# Reading a minibinder interface, substitution by substitution

The target, glutathione-specific gamma-glutamylcyclotransferase from Portuninae (possibly one domain of it): MWLFGYGSLTWKVDFPYKQRVVGYIKGYSRRFWQASVDHRGVPGRPGRVVTLVGSENPEAQVWGAAYEILPQHEAEVTKKLNIREQRFDTRLEMTMYDAEDQKLPHPVMVFVGTSQKELFLGDAPLETLAKQISECHGPSGPNYEYLFQLAKFMRMEVPEAKDEHLFQLEKAVKNILLNINVKFVSSS

The starting minibinder, 68 residues long: SWFRGPDGAYSAEFMLHLRVFIRFYIADPDVGFDNMSKEERKAYRQRLYESMTPEEQAVAREGYDLNN

Here is the predicted structure of the unmutated complex.
Amino acid sequence: MWLFGYGSLTWKVDFPYKQRVVGYIKGYSRRFWQASVDHRGVPGRPGRVVTLVGSENPEAQVWGAAYEILPQHEAEVTKKLNIREQRFDTRLEMTMYDAEDQKLPHPVMVFVGTSQKELFLGDAPLETLAKQISECHGPSGPNYEYLFQLAKFMRMEVPEAKDEHLFQLEKAVKNILLNINVKFVSSS
Amino acid sequence: SWFRGPDGAYSAEFMLHLRVFIRFYIADPDVGFDNMSKEERKAYRQRLYESMTPEEQAVAREGYDLNN
């Protein structure tokens, strides 16, 4: 089976796979509108991670990485993903395109969102999103690490792709964190 | 809270994690340097790690892969 990641799966993979392909799916936008109460936040102080929301533009692209899981590993990997992605219980098969805009010959499975209404935070002003991401942490580490690792994936592996929401948010959070750490930017 | 202590100042834990992150993220060659090899990046991260206090090193070991 093929699994498509557009969040932490772009840089944090803890399962065996045969191939990794960078590419995109269509018809969605990637948004920091999903609560994280188990990885990048805690109950009562949720962080924000990405989810997919439908786009009115059917050509809208979400870049990520797909992983080929061999049949002998499917049960193990599925078990790990059900635990890791338990808050993303809506899953669909989608068409994926590679970096050369070629349609892959097989569908990919995508964790699209949650049926748990309380975990869908939705939009907020940029400053509100950035403040929340700069301040929250969970068992997987600070929420800002998630944001910066996703932005790093895009810069390193998809440098020509645009994601205005992601990079505006990265800039806002970076400014917040650098302002806090003014005394620590001096040489040692 | 993790972010702020009872006096409203930034908590020691938050500031410790922020110091480690800024060093790895801002100084990360992958963010600003297209020409560095994998081995050069690994050596740079190791030198950066060795320049840290023991407390900072503990945070780095939990949060970052020093071999990448």
């Amino acid at each position: 089976m093929w699994l498509f990641g557009y969040g932490s799966l772009t840089w944090k993979v803890d399962f065996p796979y045969k191939q990794r392909v960078v590419g995109y799916i269509k018809g969605y936008s990637r948004r920091f509108w999903q609560a994280s109460v188990d990885h990048r936040g805690v109950p009562g102080r949720p962080g924000r991670v990405v989810t997919l929301v439908g786009s009115e533009n059917p050509e809208a692209q979400v870049w990520g990485a797909a992983y080929e899981i061999l049949p002998q590993h499917e049960a193990e990997v599925t078990k790990k993903l059900n635990i890791r992605e338990q808050r993303f219980d809506t899953r669909l098969e989608m068409t994926m395109y590679d970096a050369e805009d070629q349609k892959l010959p097989h569908p990919v499975m995508v964790f699209v969102g949650t049926s748990q209404k309380e975990l869908f935070l939705g939009d907020a002003p940029l400053e509100t999103l950035a403040k929340q991401i700069s301040e929250c942490h969970g068992p997987s580490g600070p929420n800002y690490e998630y944001l910066f690792q996703l932005a790093k994936f895009m810069r390193m592996e998809v440098p020509e792709a645009k994601d205005e929401h992601l990079f505006q948010l990265e800039k806002a959070v970076k400014n917040i964190l650098l302002n806090i750490n003014v005394k620590f930017v001096s040489s040692s | 809270s993790w972010f702020r202590g009872p006096d409203g100042a930034y908590s020691a834990e938050f500031m410790l994690h922020l110091r480690v992150f800024i060093r790895f993220y801002i100084a990360d060659p992958d963010v600003g340097f297209d020409n560095m090899s994998k081995e050069e990046r690994k050596a740079y991260r190791q030198r950066l790690y060795e320049s840290m206090t023991p407390e900072e090193q503990a945070v780095a070991r939990e949060g970052y892969d020093l071999n990448n």

The site is largely helical. The binder's first helix lies against target Y144, F148, L177, L178, I180, N181 and F184, a mostly hydrophobic surface, while its opening loop reaches target E135, C136, H137 and P142.

Nothing here is measured: structures and binding effects alike are computational predictions. Each design is made from the running best, initially the starting binder, and compared with it.

## F21L

Binder F21, in the first helix, rests on target Y144, F148 and L177. What would you expect from leucine here?

Prediction: Expect roughly unchanged binding. L21 keeps target Y144 and F148 but loses L177. Binder F14 now reaches target Y144 and L177, which may compensate, and binder W2 trades target E135 and C136 for Y144. F21 stays.

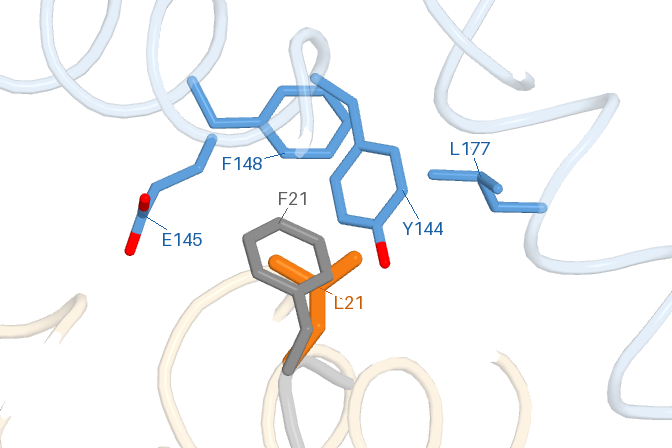
F21L beside target Y144, F148 and L177, with the old side chain gray, the new one orange and target residues blue. Here and below, any dashes link polar atoms that lie close in one sampled model; the discussion ignores those that don't recur across predictions.

## F14N and R45S

Binder F14 touches target I180, while binder R45, in the second helix, sits near the similarly charged target K152. Does this variant hold on as well?

Prediction: No, its modelled hold is far weaker, with no reliable placement, and the pair is dropped. Losing a hydrophobic ring plausibly outweighs any relief of repulsion, though the effects are not separated.

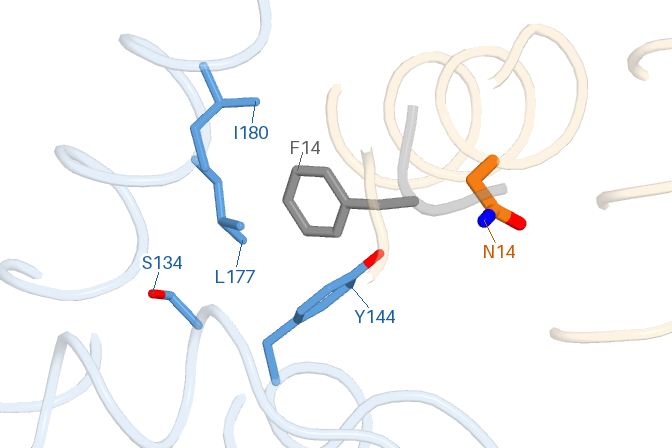
F14N with target S134, Y144, L177 and I180.

## Y10V and R19T

Binder Y10, in the opening loop, leans on target I180; binder R19, in the first helix, has no lasting partner. What is the expected effect of replacing both?

Prediction: Little effect is expected, and neither is kept. V10 still meets target I180, suggesting that a ring is unnecessary there. Binder F21 gains target E145, while binder L18 loses target N181.

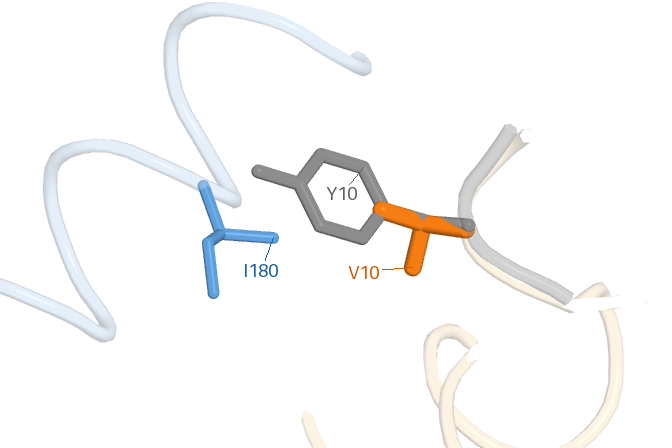
Y10V beside target I180.

## Y25M

Binder Y25, in the first helix, lies against target F148 and hydrogen-bonds to E170. Does methionine bind better?

Prediction: Yes, computed binding goes up, and this becomes the running best. M25 gives up the hydrogen bond but touches target Q149 and K152 as well as F148. A flexible, unbranched chain may fit this surface better than a rigid ring.

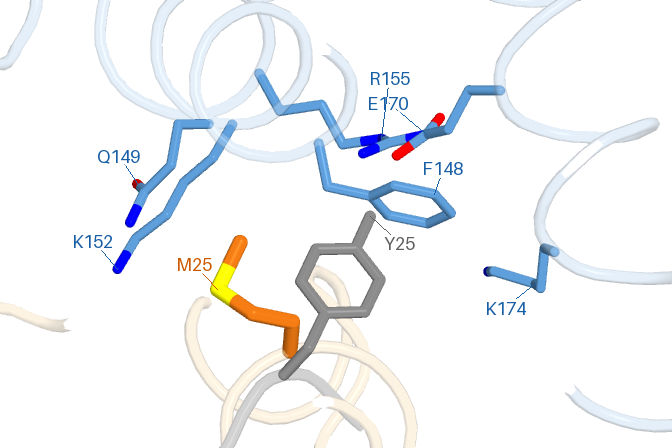
Y25M among target F148, Q149, K152 and E170.

## L18F

Binder L18 nestles against target L177, I180 and N181. What should we expect from phenylalanine?

Prediction: Expect far weaker binding. No dependable bound arrangement emerges, probably because the ring is too bulky for this spot in the middle of the interface. L18 stays.

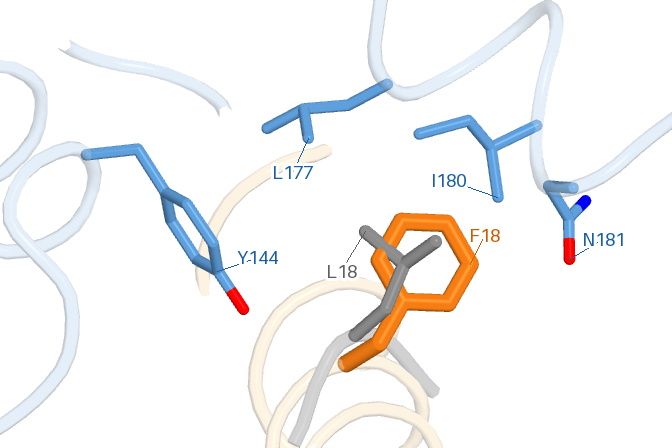
L18F with target Y144, L177, I180 and N181.

## F3R and L18M

Binder F3, in the opening loop, touches target E135 and I180; binder L18 meets target L177, I180 and N181. Does the hold survive both substitutions?

Prediction: No, the predicted hold is far poorer and the placement uncertain, so neither is kept. Arginine may suit target I180 badly, or methionine may miss leucine's branched fit; either could be responsible.

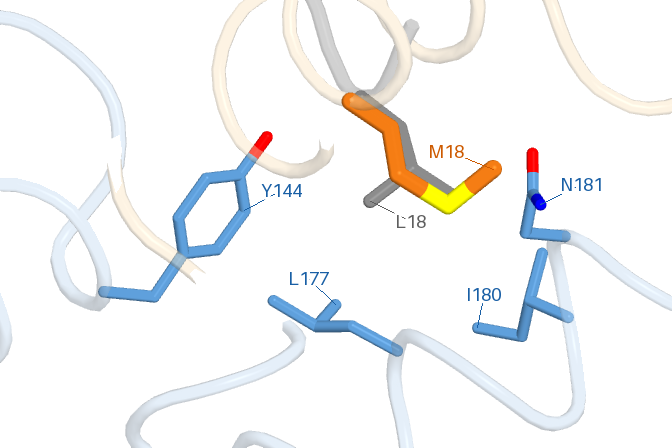
L18M with target Y144, L177, I180 and N181.

## F21Y and I26W

Binder F21 contacts target Y144, F148 and L177. Further along the helix, binder I26 contacts target K174 and L178. What effect should enlarging both have?

Prediction: It is expected to diminish binding greatly, and the pair is dropped. With no trustworthy pose, we can only suspect a buried hydroxyl, crowding by tryptophan, or both.

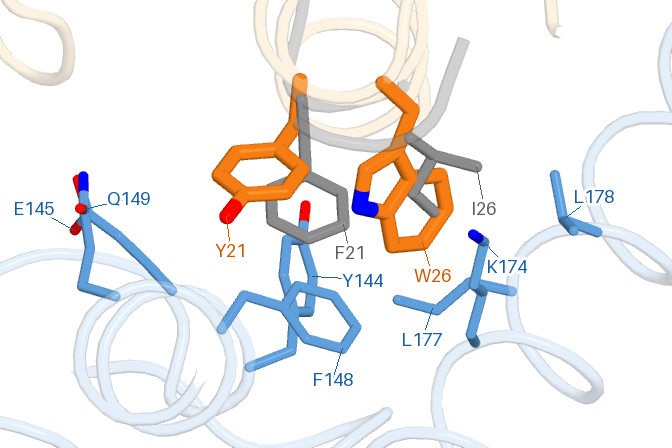
F21Y and I26W with target Y144, F148, K174, L177 and L178.

## I22N

Binder I22, in the first helix, sits against target N181. Does asparagine make a better partner?

Prediction: No, modelled binding is far worse, and the binder finds no convincing position. Although target N181 is polar, its neighbours L177 and L178 are hydrophobic, so an amide may shed water here without adequate compensation. I22 stays.

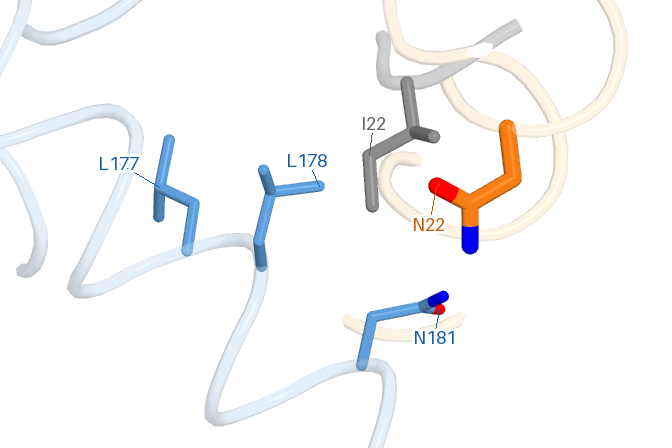
I22N, laid onto the earlier design's pose, near target L177, L178 and N181.

## F3Y

Binder F3 rests on target E135 and I180. What would you expect from adding a hydroxyl?

Prediction: Expect about the same binding. Y3 keeps target E135 but leaves I180, and binder W2 loses target E135. These particular contacts appear dispensable, but the substitution is not carried forward.

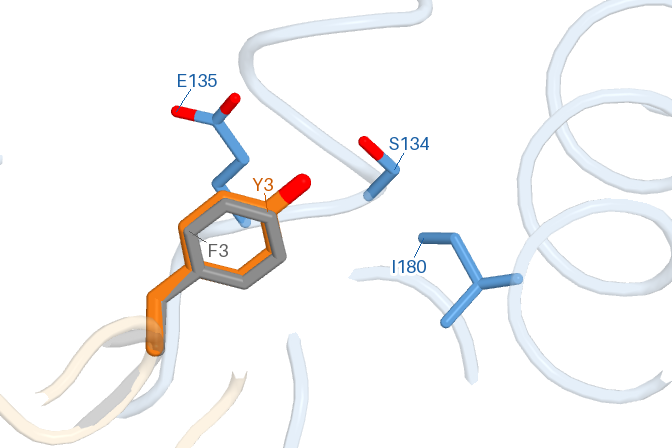
F3Y beside target S134, E135 and I180.

## M25L

Binder M25 spans target F148, Q149 and K152. Does leucine hold on as well?

Prediction: No, it is predicted to hold less well, with no clear pose. Both residues are hydrophobic, so shape is the likely difference: leucine is branched and has less reach. M25 stays.

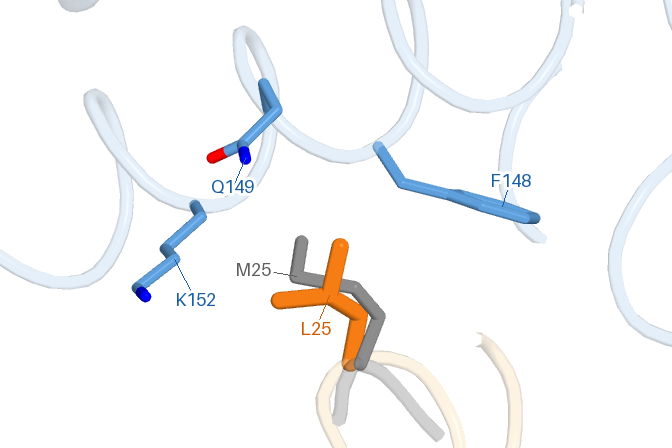
M25L with target F148, Q149 and K152.

## M15L

Binder M15, in the first helix, touches target I180 and F184. What is the expected effect of the same exchange here?

Prediction: Essentially none is expected, so M15 stays. L15 retains target F184 and loses I180, which other binder residues may cover well enough.

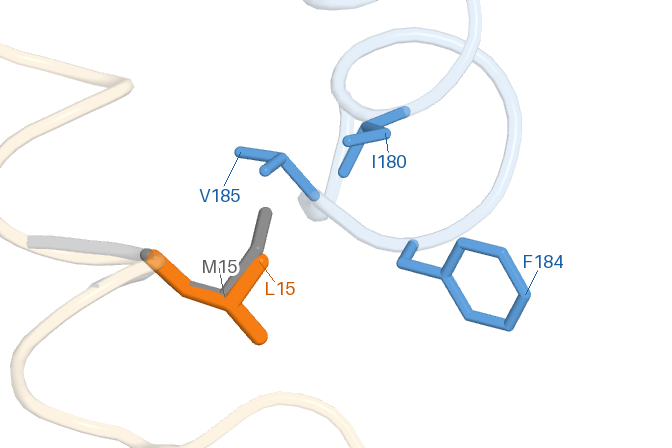
M15L with target I180, F184 and V185.

## R19T and D30Q

In the running best, neither binder R19 nor D30, both in the first helix, consistently touches the target. Do neutral replacements improve binding?

Prediction: No, computed binding stays about the same, and neither is kept. T19 and Q30 also lack steady partners, which probably explains the indifference.

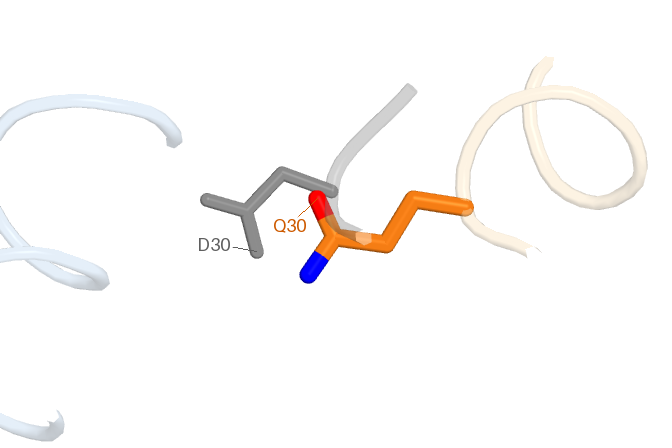
D30Q, with the old binder laid onto the new pose and no target residue close enough to draw.

## D30E

Binder D30 has no regular target contact. What would you expect from lengthening it while keeping its charge?

Prediction: Expect roughly unchanged binding. E30 finds no lasting partner either, so the extra reach seems to offer nothing. D30 stays.

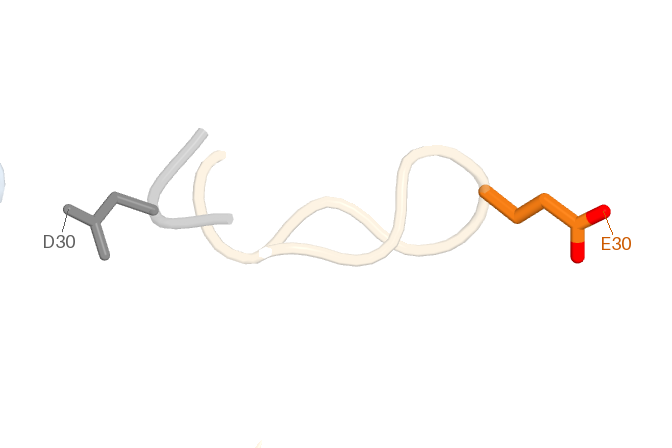
D30E, with the old binder laid onto the new pose and no target residue within drawing range.

## F14M and M25H

Binder F14 meets target I180, and binder M25 meets target F148, Q149 and K152. Does this variant hold on as well as the running best?

Prediction: No, its computed hold is far weaker and its position unresolved, so both are dropped. Removing the ring at 14 or placing a polar ring at 25 could each spoil hydrophobic packing.

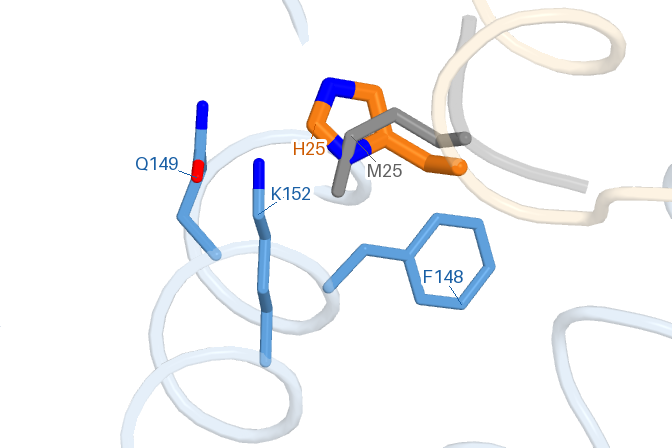
M25H with target F148, Q149 and K152.

## W2N and F3Q

Binder W2 covers target E135, C136, H137 and P142, while binder F3 touches target E135 and I180. What effect should two amides have?

Prediction: They are expected to diminish binding, and neither is kept. N2 has no stable contact, while Q3 touches and hydrogen-bonds to target H137. Binder R4 gains a salt bridge to target E135, but binder H17 and I26 lose target P142 and L178, respectively. The new polar contacts apparently cannot repay the lost packing.

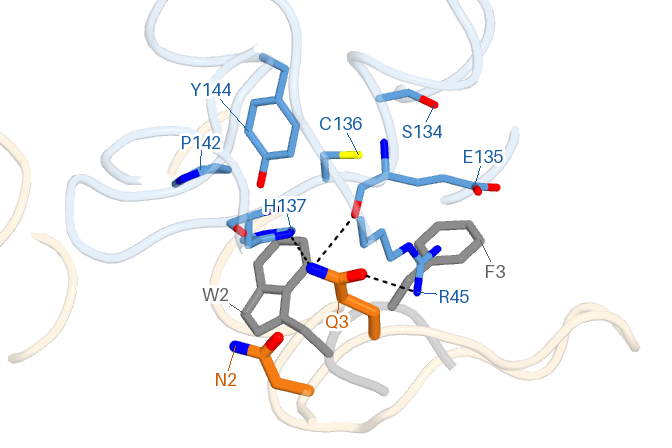
W2N and F3Q with target E135, C136, H137 and P142.

## G63R

Binder G63, in the third helix, only grazes target E145 and Q149. Does arginine bind better?

Prediction: Yes, predicted binding rises, and G63R joins Y25M in the running best. R63 forms a salt bridge with target E145 and a hydrogen bond to the backbone of target S140. These probably outweigh its closeness to the positive target R40, along with binder W2 losing target E135 and binder H17 losing target P142.

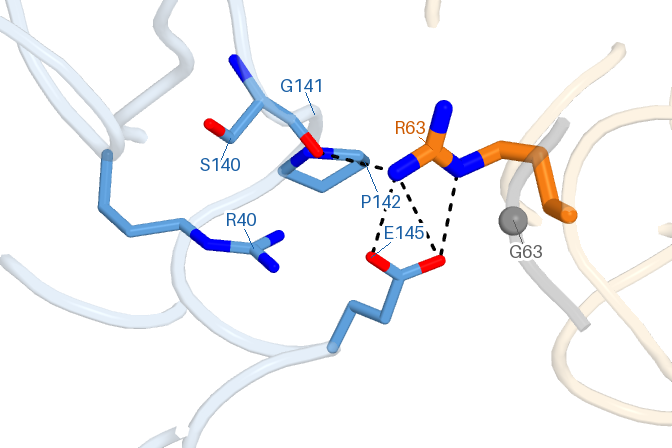
G63R with target R40, S140 and E145.

## F3Y and Y10H

Binder F3 and Y10 both touch target I180, and F3 also meets target E135. What would you expect from changing both rings?

Prediction: Expect similar binding, leaving the running best as it is. Y3 keeps only target E135, while H10 still touches target I180. The loop seems to tolerate these exchanges of one ring for another.

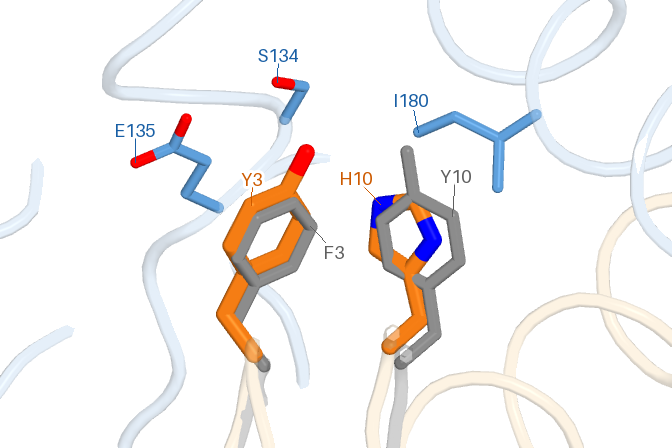
F3Y and Y10H with target S134, E135 and I180.

## Y10P and D28E

Binder Y10 leans on target I180; binder D28, in the first helix, has no steady partner. Does this variant hold on as well?

Prediction: Yes, and its modelled hold is even better, making it the running best. P10 shifts to target F184, which binder A9 now touches too, while E28 remains unengaged. Proline may stiffen the loop into a helpful shape, but neither substitution is tested alone, so the credit belongs to the pair.

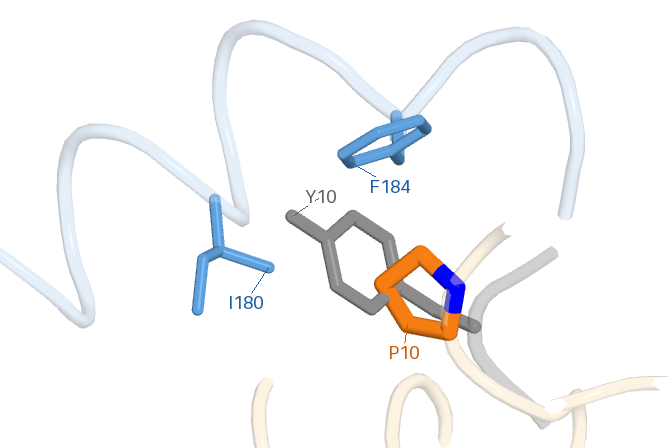
Y10P beside target I180 and F184.

## What this target wants from a binder

The best design overall carries Y10P, Y25M, D28E and G63R: SWFRGPDGAPSAEFMLHLRVFIRFMIAEPDVGFDNMSKEERKAYRQRLYESMTPEEQAVARERYDLNN

It is predicted to bind far better than the starting binder, with a confidently modelled interface.

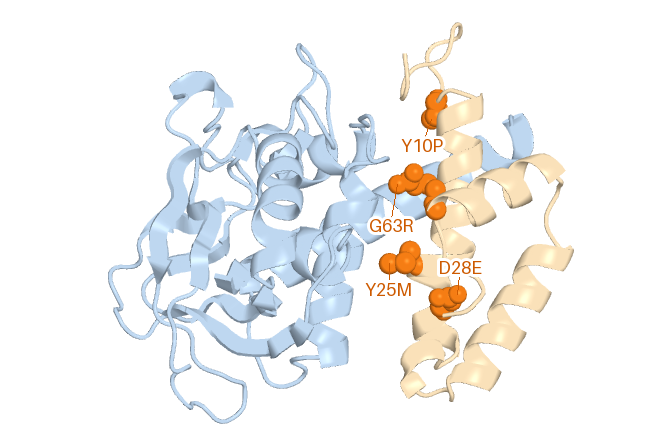
The final complex, with the target pale blue, the binder pale orange and side chains that differ from the start as orange spheres.

The predictions favor a closely fitted hydrophobic face on the binder's first helix: F14 on target I180, L18 among target L177, I180 and N181, and I22 against target L178 and N181. Binder F21 and I26 extend that face over target Y144, F148 and L178. Leucine is tolerated at binder positions 15 and 21, but position 25 prefers flexible methionine to tyrosine or leucine.

Around that core, they favor aromatic residues at binder positions 2 and 3, and arginine at 63 to reach target E145 and the S140 backbone. Binder P10, facing target F184, is favored in combination with E28. The substitutions tried at binder positions 19 and 30 make little difference.

The predictions argue against a bulky ring at binder position 18, an amide at 22, and replacing both opening aromatics with amides. They also disfavor F14N with R45S, F3R with L18M, F21Y with I26W, and F14M with M25H, though the blame within each pair remains open.